Target, a DNA-binding XRE family transcriptional regulator from Clostridia: MYIPTLDPKLVGEVIAQFRKKKGISQEVISGLADIGRTHLSAIERGERKPTLETLYRIANALGVKMSDIVIGIEEAIDEQNGSI

Starting design, an 80-residue minibinder: HASPEEEKEAQEALDREVVAGLKALKEQTIEQIKNGMSKSKARYFRRMVKKLKRRFKRKGGSDEALNLLEEIIEILKNYL

Predicted complex (target, then binder):
Amino acid sequence: MYIPTLDPKLVGEVIAQFRKKKGISQEVISGLADIGRTHLSAIERGERKPTLETLYRIANALGVKMSDIVIGIEEAIDEQNGSI
Amino acid sequence: HASPEEEKEAQEALDREVVAGLKALKEQTIEQIKNGMSKSKARYFRRMVKKLKRRFKRKGGSDEALNLLEEIIEILKNYL
């Protein structure tokens, strides 16, 4: 039986990759997204799942579309499944 | 246990990373304006950059970082 799910560690890794590619610190991005730096850190470590609103704020702060991040997450899922 | 020279080098590397990130943010802002950033988004973003600049100033952010933040604020002001 297949049940689609989002691995929070995978989601966090993709968000961190987008931020690190921009070269912008968690403090700057969380400030621009109007969320706590600790909240962003927990999301990137996979300890918290972002809401759709929080993901939108992070994407806007990063200057990317939320869809870009979602595509990156789907690609990471495909790679994980393909390696099995 | 870092030597004073190693601590200075580490701080300088962090400062360069922050500055590089703020330069990237500035160029991204210019690009977004060129591509038709909405006035409401520009007003919101300018407020957030002002808040960030005040935070950096309280924490003793480098003059270069503070200048870059001010440049972004001015770019958004001129667009608005």

The site is formed by target residues from Lys22 to Ile35 and from Asn60 to Gly63. In the starting complex, binder Leu25 on helix 1 and Phe45, Met48 and Leu52 on helix 2 gather around target Leu32, while binder Leu52 and Phe56 cover target Val28. Binder Gln28 hydrogen-bonds to target Lys22 and the Leu62 backbone, and binder Lys41 to target Asn60. Binder Lys51 and Lys59 form salt bridges with target Asp34 and Glu27, respectively.

All structures and changes in binding are computed predictions, unconfirmed by measurement. Each mutant is made from and compared with the working design, the best binder up to that point.

How does the G21I substitution alter the interaction between the binder and the target?

Result: The predicted interaction is greatly diminished. Gly21, on binder helix 1, lightly brushes target Lys22, Gly23 and Ile24, and with isoleucine there the binder cannot be placed reliably. The helix probably passes too close to this target loop to admit a bulky, branched side chain.

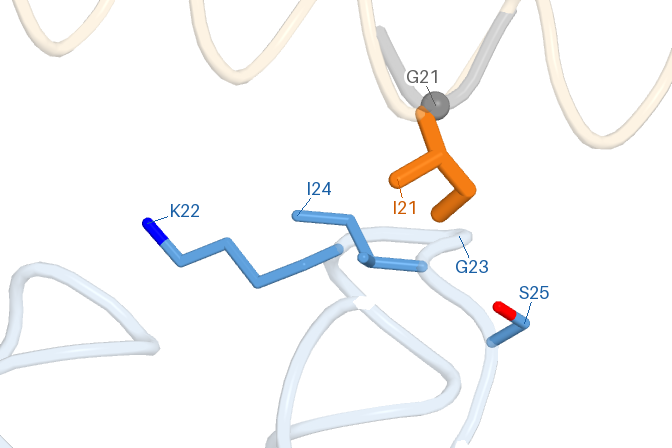
G21I is laid onto the earlier design's pose, with the old residue gray, the new one orange and target Lys22, Gly23, Ile24 and Ser25 blue. Each close-up shows one of several predicted models, with close polar atoms joined by dashes; a bond that most other predictions lack is treated as absent in the text.

Could M48V cost the binder some of its grip on the target?

Result: Yes, the modelled grip loosens. Met48, on binder helix 2, lies against target Leu32 and Asp34, whereas the valine mutant has no dependable bound arrangement. Valine is shorter and less suited to a helix, and either property could be responsible.

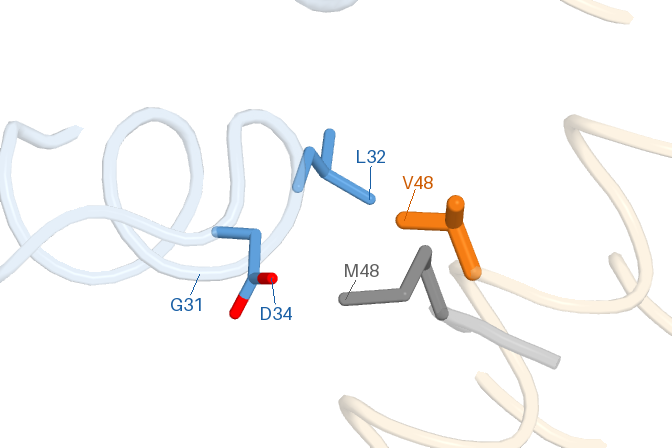
M48V is shown with target Gly31, Leu32 and Asp34.

Is K41N positive, negative, or null for affinity?

Result: Negative, by prediction. Lys41, on binder helix 2, hydrogen-bonds to target Asn60, but Asn41 makes no lasting contact. Asparagine can form hydrogen bonds too, so the likely problem is its shorter reach.

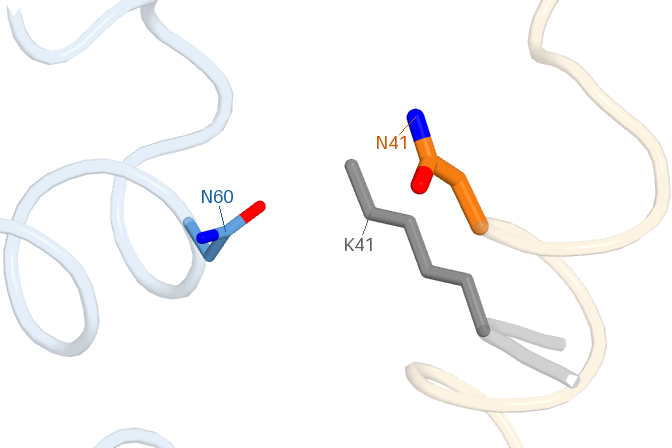
K41N is shown with target Asn60.

What does K41T do to the interaction between the binder and the target?

Result: The computed interaction is diminished. The lysine that bonded to target Asn60 is gone, and the binder's position becomes uncertain. Threonine, like asparagine, is short and polar, which again suggests that reach matters.

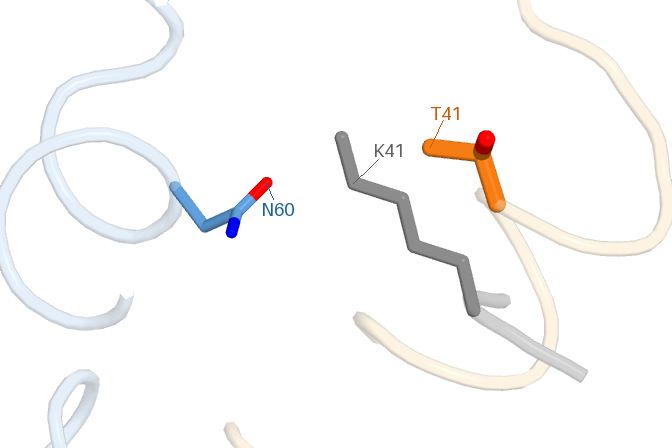
K41T appears beside target Asn60.

Could Y44L weaken the binder's hold on the target?

Result: No, the hold is predicted to tighten, and Y44L enters the working design. Tyr44, on binder helix 2, only grazes target Leu32 and Asp34, and Leu44 only grazes target Asn60. Elsewhere, binder Glu17, Val18 and Leu52 gain packing against target Ser25, Glu27 and Gly31, respectively. The hydrogen bonds from binder Gln28 to target Lys22 and from binder Lys41 to target Asn60 disappear, as does binder Met48's contact with target Asp34. Removing the large ring may let the binder settle with helix 1 closer to the target.

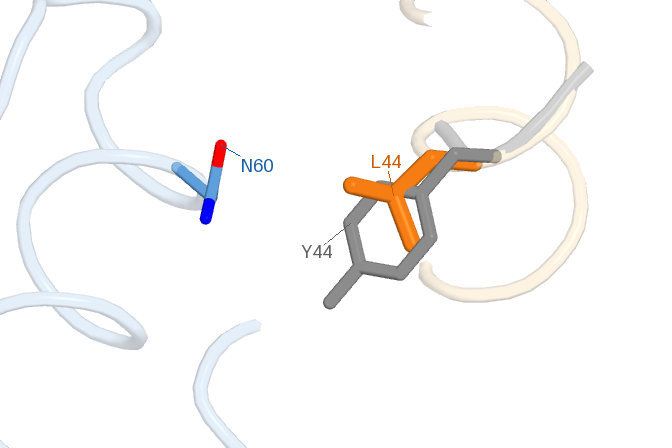
Y44L is shown with target Asn60, the old binder laid onto the new pose.

Would you rate L22F as positive, negative, or null for affinity?

Result: Strongly negative, as modelled. Both leucine and phenylalanine at this helix 1 position rest on target Val28. However, binder Glu17, Val18 and Leu25 lose their packing against target Ser25, Glu27 and Ile24, suggesting that the ring props helix 1 away. Binder Leu44 gains packing on target Asn60, and binder Arg55 a salt bridge to target Asp34, but these do not compensate.

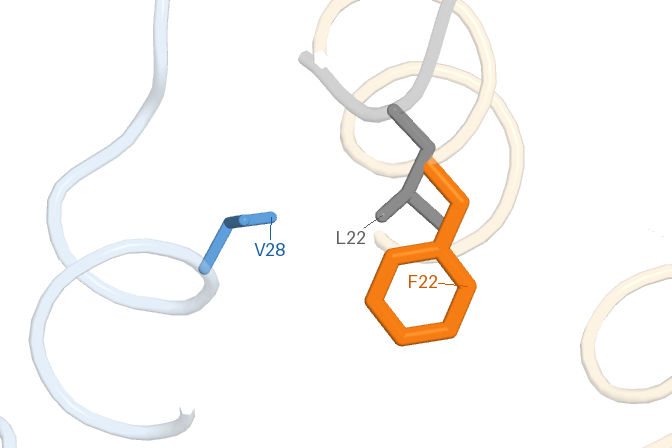
L22F is drawn with target Val28.

How does L52A change the interaction with the target?

Result: The predicted interaction is diminished. Leu52, on binder helix 2, covers target Gly31 and Leu32, while alanine reaches only Leu32. Binder Val49 gains contact with that leucine, but the exposed surface at target Gly31, which has no side chain, probably needs a larger partner than alanine.

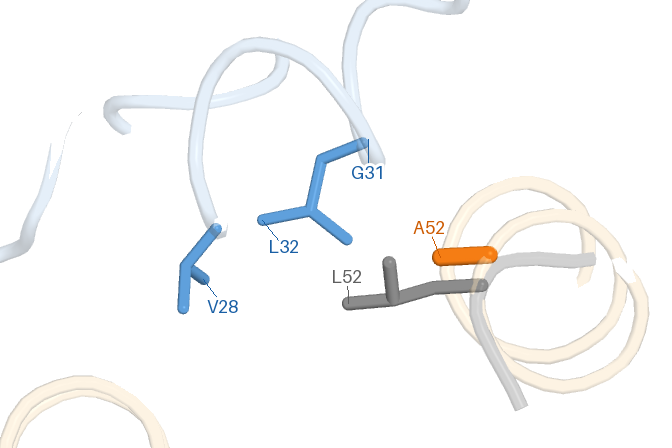
L52A is shown with target Val28, Gly31 and Leu32.

Could K41Y cost the binder some of its grip?

Result: No, the computed grip tightens, and the working design becomes K41Y/Y44L. Since Y44L, binder Lys41 has merely skimmed target Gly63. Tyr41 lies against target Asn60 and hydrogen-bonds to its backbone. Binder Gln28 also regains its bond to target Lys22, and binder Gln32 bonds to the target Gly63 backbone. Tyrosine seems to suit this edge of the site by combining reach, a packing surface and a hydroxyl group.

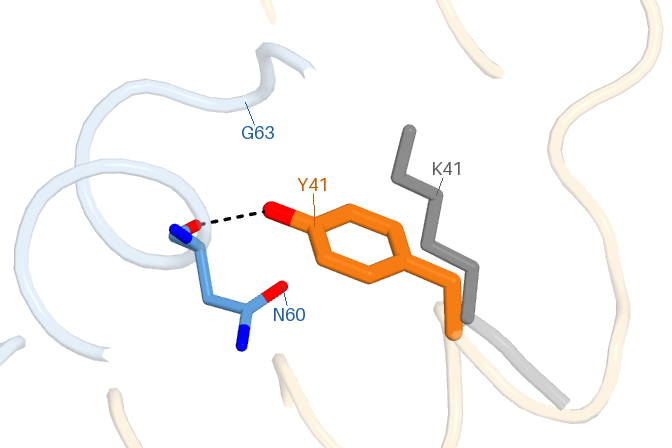
K41Y appears with target Asn60 and Gly63.

Is E17V positive, negative, or null for affinity?

Result: Strongly negative, by prediction. Glu17, on binder helix 1, rests against target Ser25, which valine scarcely reaches. The salt bridge between binder Lys59 and target Glu27 is also lost. A long polar side chain may help keep this end of the interface aligned.

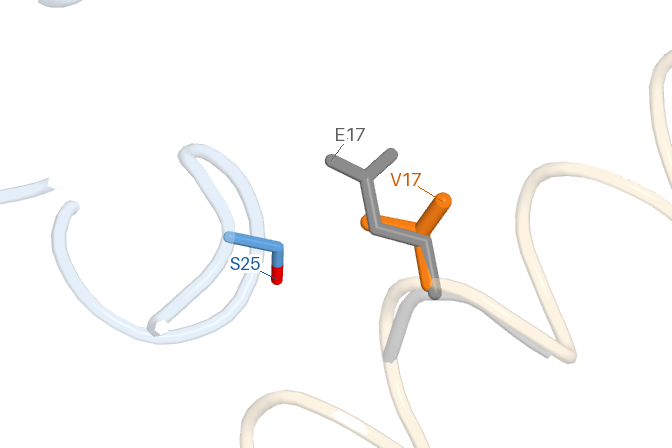
E17V is shown with target Ser25.

How does the M48Q substitution alter the interaction?

Result: The modelled interaction is greatly diminished. Binder Met48 now spans target Leu32, Asn60 and Ala61. Glutamine trades that packing for a hydrogen bond to the Leu32 backbone, and binder Gln28 and Gln32 lose their bonds to target Lys22 and Gly63. Taken with M48V, this suggests that the position needs both length and nonpolar character.

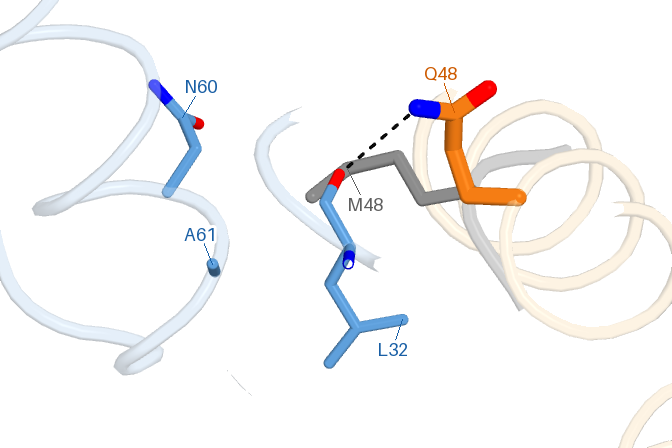
M48Q is drawn with target Leu32, Asn60 and Ala61.

Could V49F loosen the binder's grip on the target?

Result: Yes, the predicted grip loosens sharply. Val49, on binder helix 2, hardly meets target Leu32, and phenylalanine makes fuller contact. Yet binder Phe45 loses its packing on that leucine, binder Gln28 its packing on target Lys22, and binder Tyr41 its bond to the target Asn60 backbone. The added ring appears to crowd a region that is already filled.

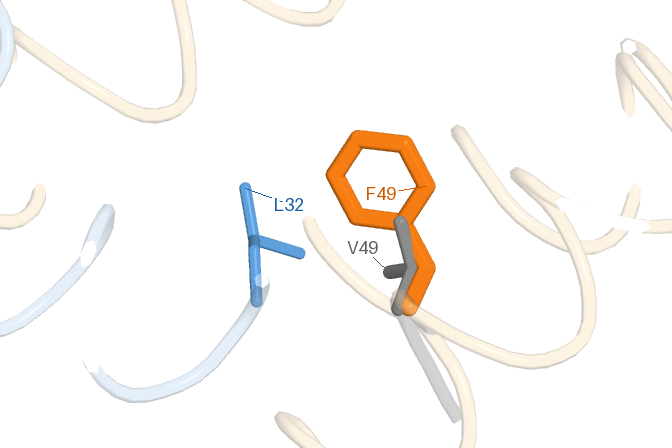
V49F is shown with target Leu32.

Would you rate Y41E as positive, negative, or null for affinity?

Result: Strongly negative, as computed. Binder Tyr41's packing and backbone hydrogen bond at target Asn60 vanish, and glutamate finds no stable partner. A likely reason is that a carboxylate offers neither the ring's surface nor the hydrogen-bond donor that tyrosine and lysine carry.

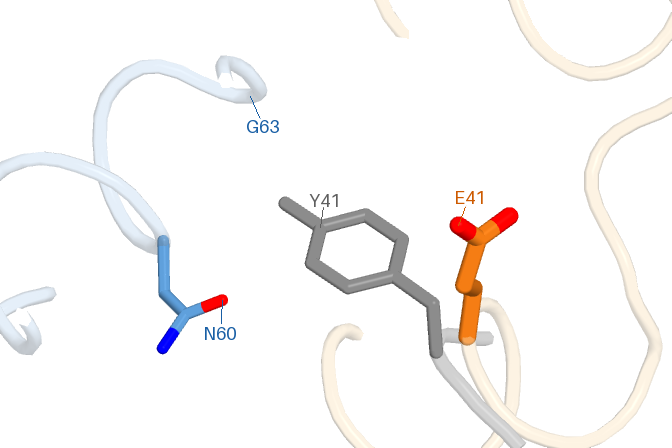
Y41E appears with target Asn60 and Gly63.

What does V49M do to the interaction with the target?

Result: The predicted interaction is diminished. Methionine contacts target Leu32 more fully than valine does, but binder Leu25 loses its contact there. Binder Gln28 gives up its bonds to the target Lys22 side chain and Leu62 backbone, bonding to the Lys22 backbone instead. Crowding is again plausible, perhaps milder than with phenylalanine because methionine can flex.

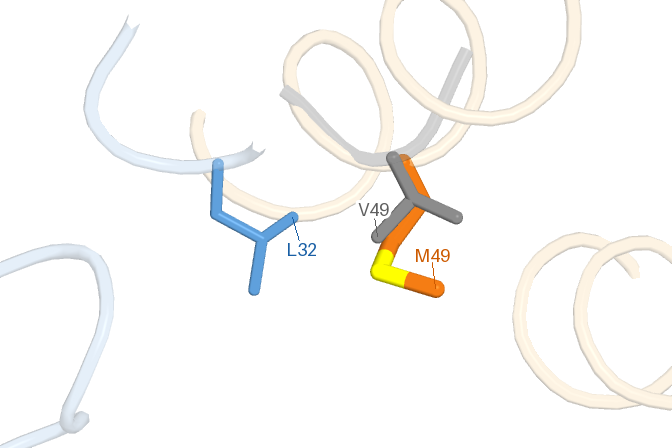
V49M is drawn with target Leu32.

Could R55Y cost the binder some of its hold?

Result: No, the modelled hold stays about as before, and the working design keeps Arg55. This helix 2 arginine makes only glancing contact with target Ser30, Gly31 and Ile35, while tyrosine hydrogen-bonds to target Glu27. The contacts do not explain why the new bond brings no clear gain.

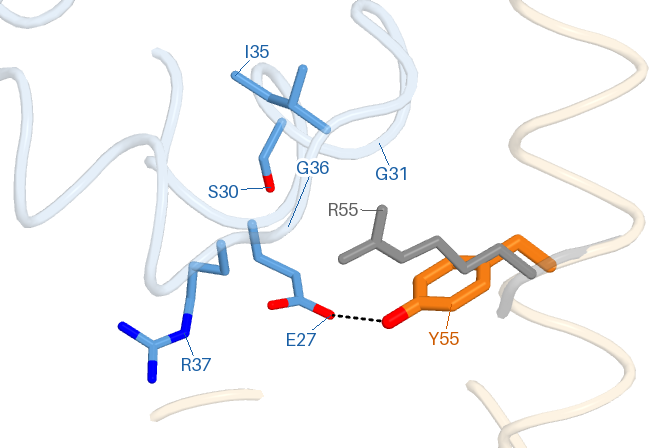
R55Y is shown with target Glu27, Ser30, Gly31, Ile35, Gly36 and Arg37.

Is G21S positive, negative, or null for affinity?

Result: Positive, by prediction, and G21S joins K41Y/Y44L in the working design. Binder Gly21 only brushes the target loop from Gly23 to Ser25. Serine nestles against target Ile24 and Val28 and hydrogen-bonds to the Ser25 backbone. Meanwhile, binder Gln28 exchanges its bonds to the target Lys22 side chain and Leu62 backbone for a bond to the Lys22 backbone. Serine seems small enough to fit where isoleucine does not, and its hydroxyl finds a partner.

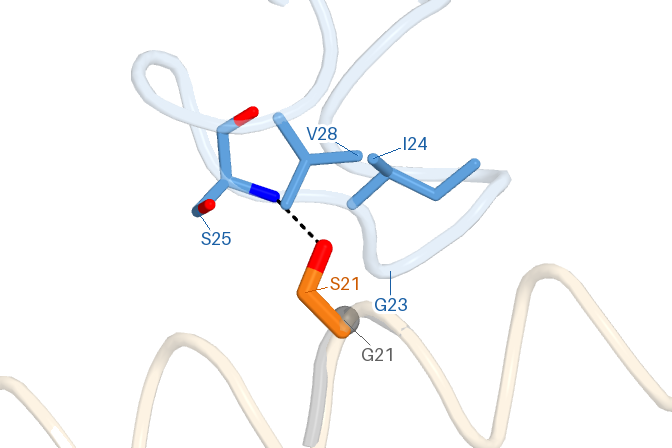
G21S appears with target Gly23, Ile24, Ser25 and Val28.

How does S21M alter the interaction between the binder and the target?

Result: The computed interaction is greatly diminished. Binder Ser21's fit against target Ile24, Ser25 and Val28 gives way to a complex with no trustworthy placement. Methionine lacks the hydroxyl and, like isoleucine, probably overfills the space.

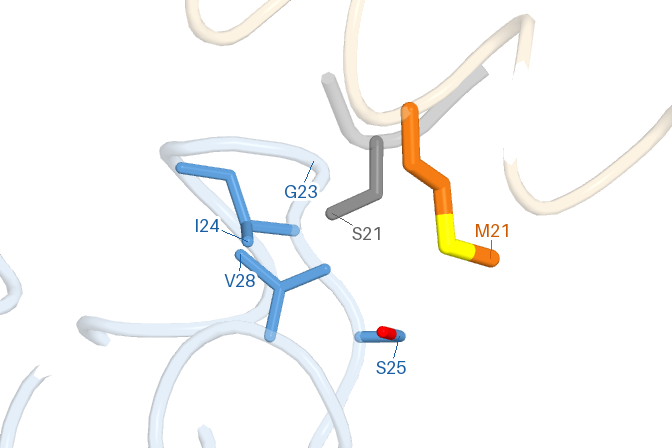
S21M is shown with target Gly23, Ile24, Ser25 and Val28.

The best design overall is G21S/K41Y/Y44L, which has a confidently modelled interface and is predicted to bind far better than the start.

Its sequence: HASPEEEKEAQEALDREVVASLKALKEQTIEQIKNGMSKSYARLFRRMVKKLKRRFKRKGGSDEALNLLEEIIEILKNYL

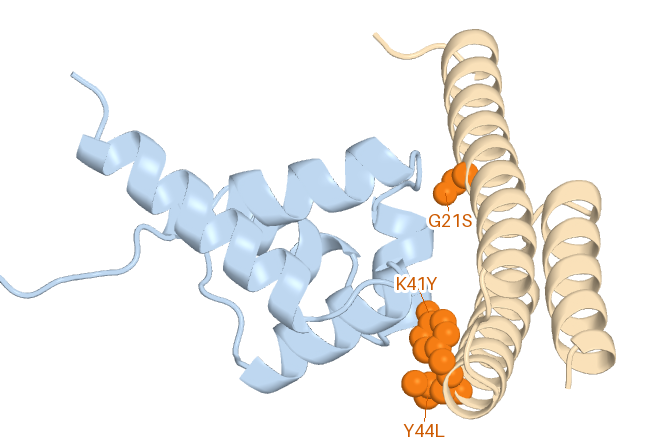
The whole final complex has the target in pale blue and the binder in pale orange, with the side chains changed by G21S/K41Y/Y44L as orange spheres.

For this target, the predictions favor a closely fitted nonpolar core. Binder Leu25, Phe45, Met48 and Leu52 surround target Leu32, and binder Leu22 covers target Val28. Position 48 does best with a long nonpolar side chain, and position 52 with leucine's reach. Beside this core, the favored binder residues are a small hydrogen-bonding serine at 21 against the target loop, tyrosine at 41 against target Asn60, and leucine over tyrosine at 44. At the rim, binder Glu17 rests on target Ser25, binder Gln28 and Gln32 bond to the target backbone, and binder Lys51 and Lys59 pair with target Asp34 and Glu27, though of these only Glu17 is tested by substitution.

The predictions disfavor bulk at binder position 21, enlarging Leu22 or Val49, shortening Met48 or Leu52, glutamine at 48, valine at 17, and short or acidic side chains at 41. They favor weighing each new contact against whatever it displaces elsewhere in the interface.